# Side-chain chemistry at an antibody interface with ribosomal protein eL33

A surface rich in arginine and lysine poses an awkward chemical problem: a binder must compensate the charges it removes from water while also fitting the nonpolar side chains and exposed backbone between them. The site examined here, on the large ribosomal subunit protein eL33 from Thermoproteota, presented this mixture across strands, loops and a helix.

Target sequence: MAETQIKVYTGVILGYRRGSNTQYERQMLIRVDGINSRSEASRLIGWRVAYRDKKGRVFKGKIVRVHGNKGVVIAVFDPPLPGQAIGDNVYIYPKGVILEF

Starting antibody Fv: VH: QITLKESGPTLVKPTQTLTLTCTFSGFSLDDDDLTISWIRQPPGKALEWLASIWSDDDKDYNPSLKSRLTVTKDTSKNQVVLTMTNMDPVDTATYYCARAYLLSFDYWGQGTLVTVSS VL: DIQMTQSPSSLSTSVGDRVTITCRASQDVNYNLAWYQQKPGKAPKLLIYDADTLQSGVASRFSGSGSGTDFTFTISSLQPEDVATYFCQQHSDSVFTFGQGTKLEIK

Backbone model:
């Protein structure tokens, strides 16, 4: 068996998940680059997400759900992402991978 | 203190609809990283996941049972309700409600045995 | 549909022994695996999540390892109170599937 290369995806933060009068401040919608189906996105459940802000602070999250059929996922961040993160890029990587920032 | 408790009938007849209520305390389902799920266990057999409900009212169902299952919540009462139609003797099991935190079931109710017989 | 196969189905051993239980997934589940303990007449208790992370309040003699399709649960030194059935559970693909369990007894 050939060694498997570790894959890291990039994605874009689309916004907070919202209800009618409720914003779920820890839950972020993320479009994952190169993922275009619910089936593909489901393989990312349990994967980690990292966002680095302009000051170099790193926020980490876990993908917990698939949203829709077009490669969008829901990730839970603790601490929550600031609203300024919306529209910014994130890294999506397997548990146990260490990203150097 | 986090608790969950199942309530409902313990004996149903074949073809009847089962309605079970999970009443919980010590947390709110409005917390955005939690779910309530229903899981059953036939006597001496493996656990089988039935359904989950999220704080935003999103629902997931076991595909093999989806046509028979409905899960709903009442946030004002801290309750989640499972309805399962067309009960059969093979559905005899202990029914649990459980809380999932980040997709692992960290708190469980004591379970309620539901017997389906003529 | 992801199937979880546990082995052995039962195990009888002595206090102080090392216990090893395995769980195999039919498809890659990454690290999305938990281990539970269930004593007779009781609900399951979460021991290990994310394949290898010990739940708060759980004794350190319990551990988990593995990723992808092959997972191992270990009790480093069996205690009398560890008599129970042990289950794995996966949560990939928005579905939860449990192994059939391993019944652990003391000789």
């Amino acid at each position: 068996m050939a060694e498997t290369q570790i894959k890291v995806y990039t994605g874009v933060i689309l916004g907070y998940r919202r209800g009618s009068n409720t914003q779920y401040e820890r839950q972020m919608l993320i479009r994952v680059d190169g993922i275009n189906s619910r089936s593909e996105a489901s393989r990312l459940i349990g994967w980690r997400v990292a966002y680095r802000d302009k000051k170099g602070r790193v926020f980490k999250g876990k993908i917990v759900r698939v949203h829709g059929n077009k490669g969008v996922v829901i990730a839970v961040f603790d601490p929550p992402l600031p609203g300024q993160a919306i529209g910014d890029n994130v890294y999506i990587y397997p548990k146990g991978v260490i990203l150097e920032f | 203190q986090i608790t969950l408790k199942e309530s409902g009938p313990t004996l149903v007849k074949p073809t009847q609809t089962l309605t079970l209520t999970c009443t919980f305390s010590g947390f709110s389902l409005d917390d955005d990283d939690l779910t309530i799920s229903w899981i059953r266990q036939p006597p001496g057999k493996a656990l089988e996941w039935l359904a989950s409900i999220w704080s935003d009212d999103d629902k997931d169902y076991n595909p093999s049972l989806k046509s028979r299952l409905t899960v709903t919540k009442d946030t004002s009462k801290n309750q989640v309700v499972l309805t399962m139609t067309n009960m059969d003797p093979v559905d005899t099991a202990t029914y649990y409600c459980a809380r999932a935190y980040l997709l692992s079931f960290d708190y469980w109710g004591q379970g309620t045995l539901v017997t389906v017989s003529s | 549909d992801i199937q979880m196969t546990q082995s052995p189905s039962s195990l009888s051993t002595s206090v102080g022994d090392r216990v090893t239980i395995t769980c195999r997934a039919s498809q890659d589940v990454n690290y999305n695996l938990a281990w539970y303990q269930q004593k007779p007449g009781k609900a399951p208790k979460l021991l290990i999540y994310d394949a290898d992370t010990l739940q708060s309040g759980v004794a350190s003699r319990f551990s988990g390892s593995g990723s992808g399709t092959d997972f191992t649960f270990t009790i480093s030194s069996l205690q009398p109170e560890d008599v129970a059935t042990y289950f794995c559970q996966q949560h990939s693909d928005s579905v939860f599937t449990f192994g059939q369990g391993t019944k652990l007894e003391i000789k």

All structures were computed rather than measured, as was every verdict on whether binding rose, fell or held steady. Binder residues are marked HC (heavy chain) or LC (light chain), and unmarked residues belong to the target. Numbering runs sequentially along each chain, without an antibody scheme. Each mutant was compared with its parent, the best design up to that point.

## The heavy-chain loops and the LC CDR3 edge

The first mutant, HC D31A/LC D93E, was predicted to bind about as well as the starting design, which remained the parent. HC D31 had no stable contact, and alanine only grazed Y24, while LC E93 lay against S42 as the aspartate had. Nearby, HC D32 lost hydrogen bonds to E25 and Q27, and HC D56 lost its packing against Y24, at no evident net cost.

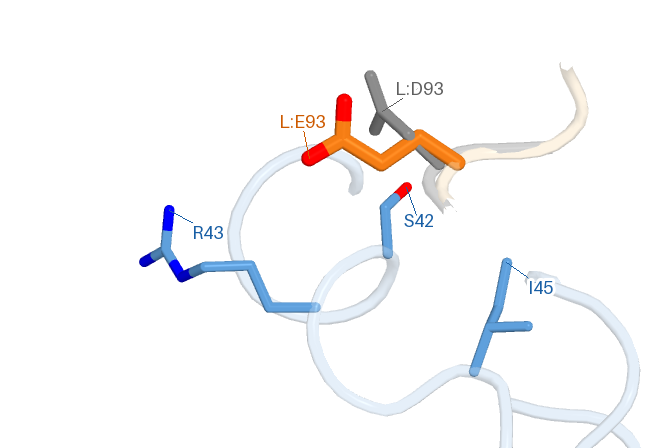
LC D93E beside S42, R43 and I45, with the old side chain in gray, the new one in orange and target residues in blue. Each close-up shows one of several predicted models, with close polar atoms joined by dashes; the text goes by what most predictions agree on, which may be fewer bonds.

HC D32Y/HC L103G underperformed in silico. In the parent, HC D32 nestled against Y24, R26 and Q27 and hydrogen-bonded to the backbone of E25 and R26, while HC L103 covered V64. The mutant could not be placed reliably, so either the disturbed polar fit or the missing hydrophobic side chain could have been responsible.

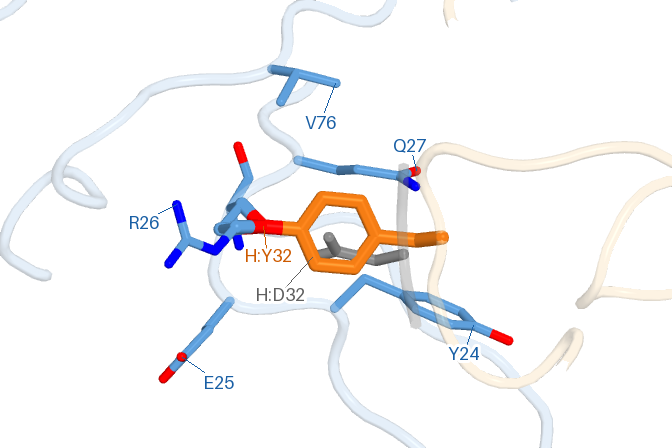
HC D32Y with Y24, E25, R26 and Q27.

The charge reversal HC D33R was predicted to strengthen binding and was carried forward. Aspartate had formed a salt bridge with R26. Arginine instead paired with D78 and lay along R26 and V76, and HC W54 gained contact with V64. The new ion pair and packing apparently outweighed the repulsion from R26.

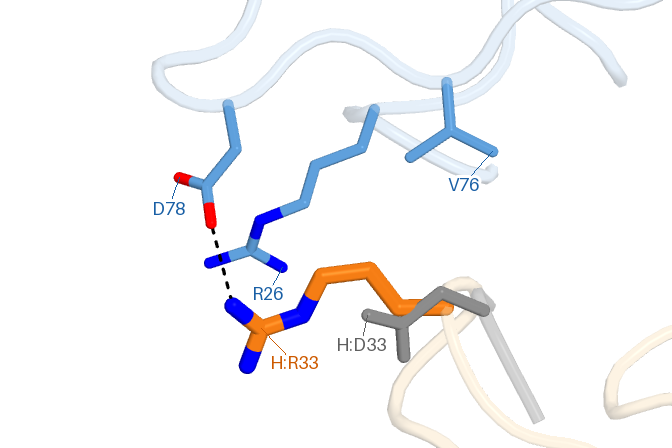
HC D33R among R26, V76 and D78.

With HC L103F, predicted binding became far weaker. Leucine had rested on V64, and no dependable pose emerged for phenylalanine. Since both are hydrophobic, the difficulty probably lay in accommodating a larger, rigid ring.

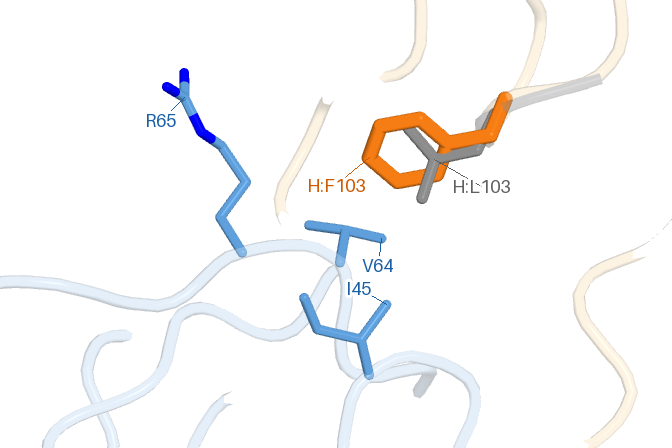
HC L103F near I45, V64 and R65.

## The R17 and R65 patch

HC D58E left predicted binding essentially unchanged and was not retained. The longer acid kept the salt bridge to R65, packed against that residue and also reached R17, but LC N30 lost a hydrogen bond to the R43 backbone. These gains and losses may have cancelled.

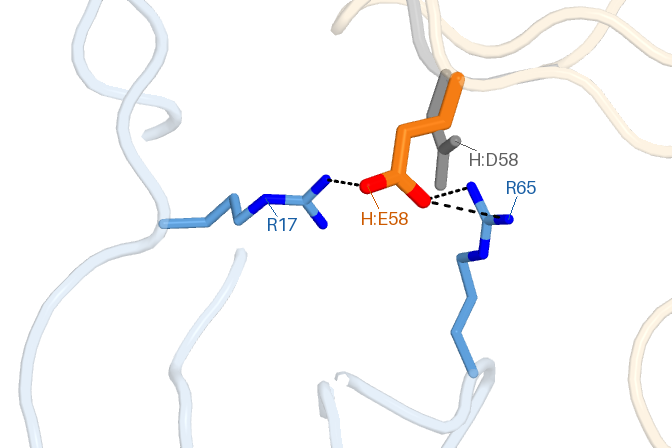
HC D58E with R17 and R65.

HC D31T/HC D56Y was predicted to impair binding severely. HC D56 had bridged R17 and R65 and leaned on Y24, whereas the mutant adopted a different pose in which tyrosine merely brushed K54. Threonine lost only the marginal contact of HC D31 with R26. Removal of the bridging carboxylate was therefore the likelier cause, although neither swap was isolated.

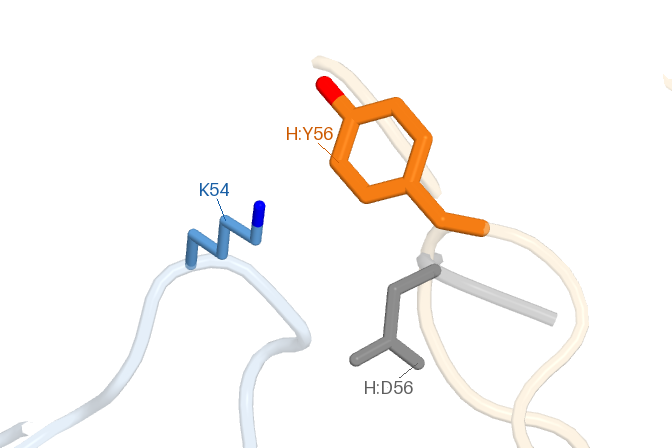
HC D56Y near K54, with the parent binder superposed on the mutant's pose.

## The I45 backbone and the neighbouring strands

LC N32P underperformed by a wide margin in silico. Asparagine had packed against I45 and hydrogen-bonded to its backbone. Proline has no polar side chain to replace that bond and may also have distorted the loop, but the mutant gave no reliable structure in which to check this.

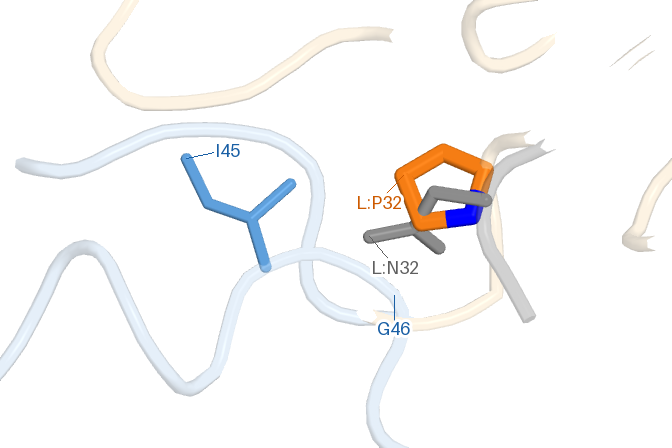
LC N32P beside I45 and G46.

The double mutant HC W54Q/LC Y31K was predicted to bind much more weakly, and its placement was uncertain. Tryptophan had covered V64 and R65, and tyrosine had lain against K95. Glutamine offers much less nonpolar surface, while lysine would bring a like charge toward K95, so either swap could have contributed.

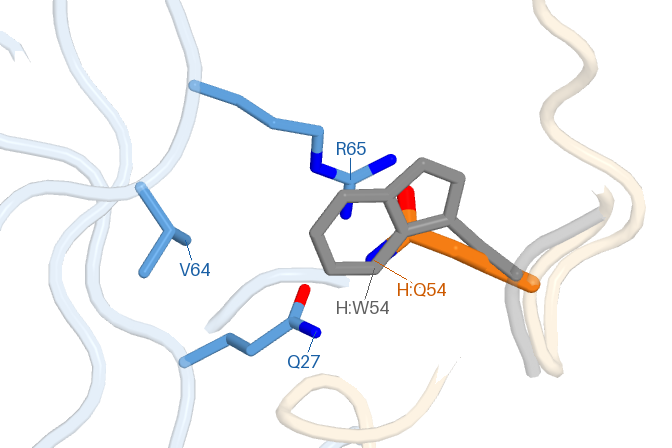
HC W54Q with Q27, V64 and R65, the mutant superposed on the parent's pose.

HC D31G/HC D58L weakened predicted binding. Leucine packed against R17 and R65 but could not replace the aspartate's salt bridge to R65. Glycine made no lasting contact, and adjacent HC D32 lost its packing and main-chain hydrogen bond with Q27. Lost charge pairing and a looser HC CDR1 were both plausible explanations.

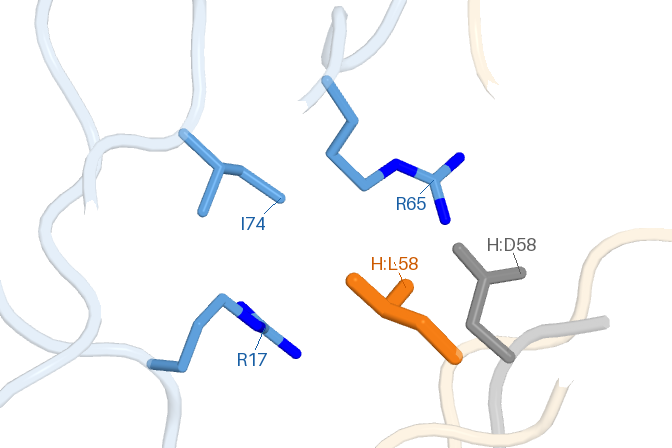
HC D58L among R17, R65 and I74.

A large loss of binding was predicted for LC S92K. Serine had made no persistent contact and the mutant had no trustworthy pose, so the contacts did not explain the result. A long cationic side chain may simply have been hard to accommodate near so basic a surface.

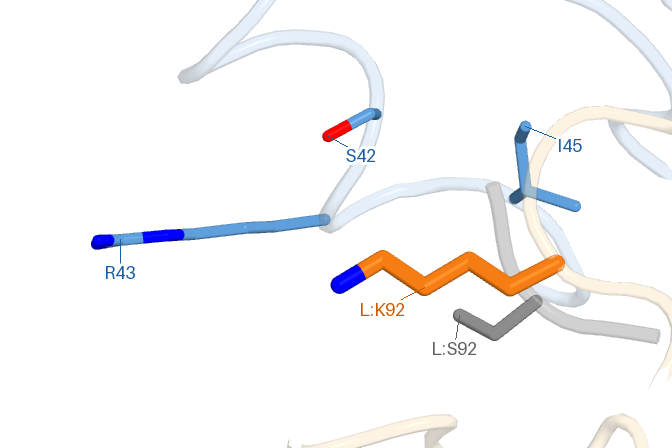
LC S92K near S42, R43 and I45.

LC N32Y was predicted to weaken binding sharply. The model failed to settle on a complex, leaving no evidence that tyrosine could replace the asparagine's bond to the I45 backbone. Together with the proline swap, this suggested a need for a compact polar side chain here.

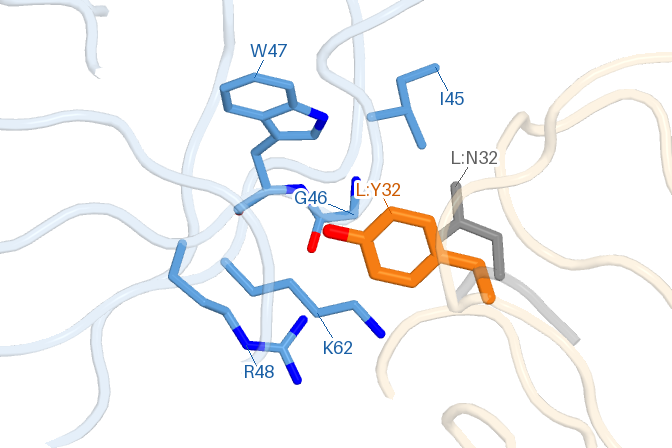
LC N32Y with I45, G46, W47, R48 and K62, the mutant superposed on the parent's pose.

## The Y24 to Q27 segment and K95

On its own, HC D32Y fell far below the parent in silico and could not be positioned with confidence. In this parent, the aspartate hydrogen-bonded to the backbone of E25, R26 and Q27 and formed a salt bridge with R26. A small carboxylate can gather neighbouring backbone NH groups around it, an arrangement that a bulky phenol was unlikely to reproduce.

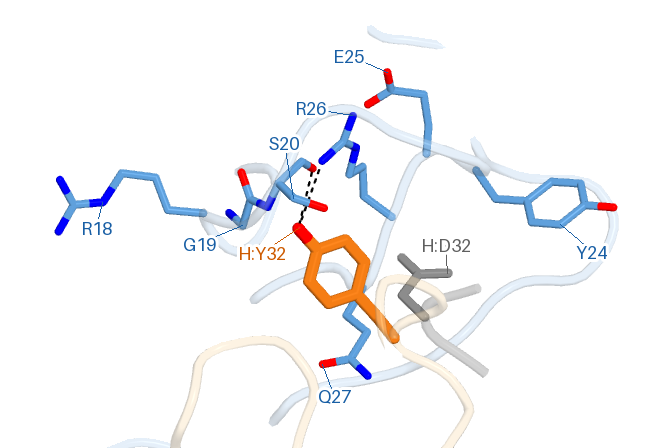
HC D32Y with R18 to S20 and Y24 to Q27.

HC D32T/LC Y31L greatly impaired predicted binding and yielded no credible pose. Threonine lacked the charge and geometry with which aspartate had engaged the E25 to Q27 backbone, and leucine replaced the ring lying against K95. The two effects could not be separated.

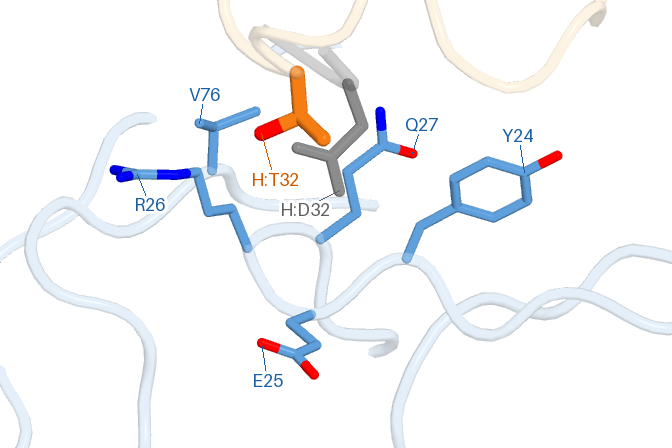
HC D32T beside Y24, E25, R26 and Q27.

LC T53D/LC S94Q outperformed the parent in silico, and both swaps were kept. Where threonine had scarcely reached K95, aspartate formed a salt bridge, and LC D50 gained a main-chain hydrogen bond to the same lysine. Glutamine extended the serine's faint contact with I45 to R65 and V66. The added ion pair was the more obvious explanation, but was not tested alone.

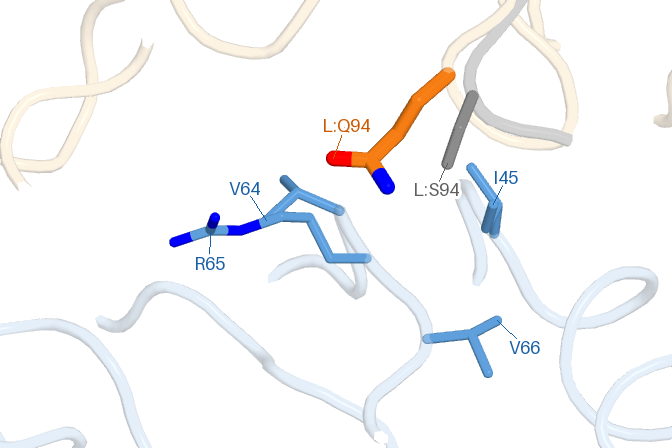
LC S94Q with I45, V64, R65 and V66.

Against this new parent, HC D31I was predicted to bind more weakly. Aspartate had only skimmed R26 and isoleucine made no stable contact, but HC D32 lost its salt bridge to R26 and its hydrogen bond to the Q27 backbone. The effect thus seemed indirect. Because alanine had been tolerated in an earlier double mutant, branched bulk may have mattered more than the lost charge.

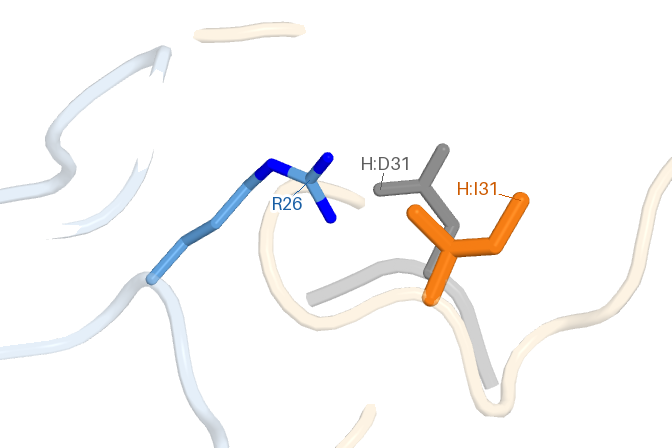
HC D31I near R26.

HC D32K/HC D56Y underperformed heavily in silico, with no well-defined complex. It removed both the carboxylate that held the E25 to Q27 backbone and the one that bridged R17 and R65. Lysine would also have faced R26 with a like charge, although the share of each swap remained unknown.

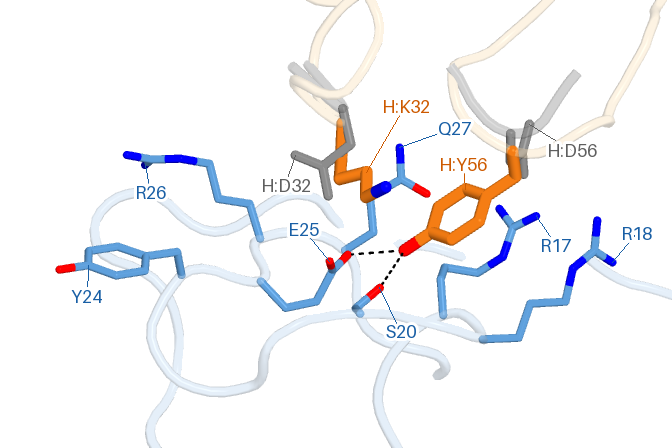
HC D32K/HC D56Y with R17, R18, S20 and Y24 to Q27.

The conservative swap HC D32N was predicted to impair binding. Asparagine still packed against Y24 and Q27 and kept its own main-chain bond to Q27. However, it bonded to the backbone of Y24 in place of E25 to Q27, and the R26 salt bridge disappeared. Since the two side chains are almost the same size, the carboxylate itself appeared to matter.

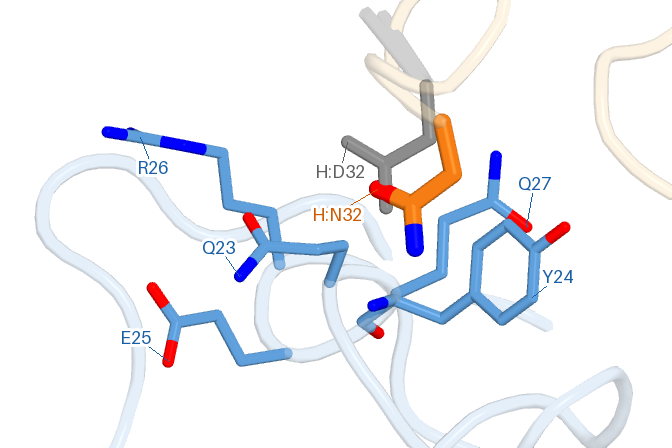
HC D32N beside Q23 to Q27.

Tighter binding was predicted for LC Y31S, which became the parent. Serine preserved the contact with K95, while neighbouring LC N30 gained hydrogen bonds to W47 and the I45 backbone. Removing the ring may have let LC CDR1 settle closer to the target.

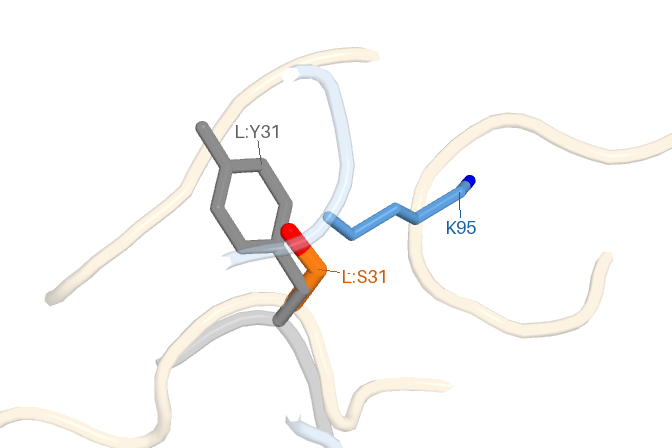
LC Y31S next to K95.

## The interface as a whole

The best design overall carried HC D33R/LC Y31S/LC T53D/LC S94Q. It far outperformed the starting design in silico, and its interface was modelled with moderate confidence.

Final sequence: VH: QITLKESGPTLVKPTQTLTLTCTFSGFSLDDDRLTISWIRQPPGKALEWLASIWSDDDKDYNPSLKSRLTVTKDTSKNQVVLTMTNMDPVDTATYYCARAYLLSFDYWGQGTLVTVSS VL: DIQMTQSPSSLSTSVGDRVTITCRASQDVNSNLAWYQQKPGKAPKLLIYDADDLQSGVASRFSGSGSGTDFTFTISSLQPEDVATYFCQQHSDQVFTFGQGTKLEIK

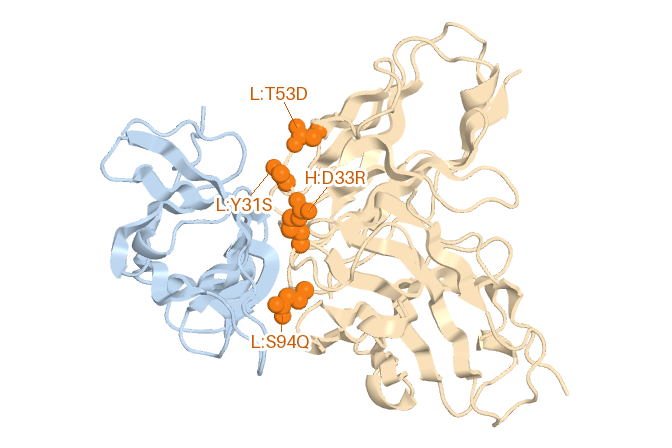
The final complex, with the target in pale blue, the binder in pale orange and side chains that differ from the start as orange spheres.

The predictions favored carboxylates with specific partners. HC D32 held the E25 to Q27 backbone, HC D56 bridged R17 and R65, and HC position 58 accepted either acid opposite R65. LC D50 paired with R48 and K62, while LC D52 and LC D53 converged on K95. Local partners seemed to count for more than net charge, since HC position 33 did better with an arginine that reached D78.

Between these charges, HC W54, HC L102 and HC L103 supplied nonpolar packing over V64, R65 and V76. In LC CDR1 the models favored compact polar residues, with LC N30 and LC N32 bonding to the I45 backbone on either side of a small LC S31. In the final complex, LC Q94 also lay against I45 and bonded to the V66 backbone.

The predictions disfavored aromatic replacements for HC D32, HC L103 and LC N32, as well as proline for LC N32, lysine for LC S92 and isoleucine for HC D31. At HC D32, even a neutral amide of matching size was expected to weaken binding.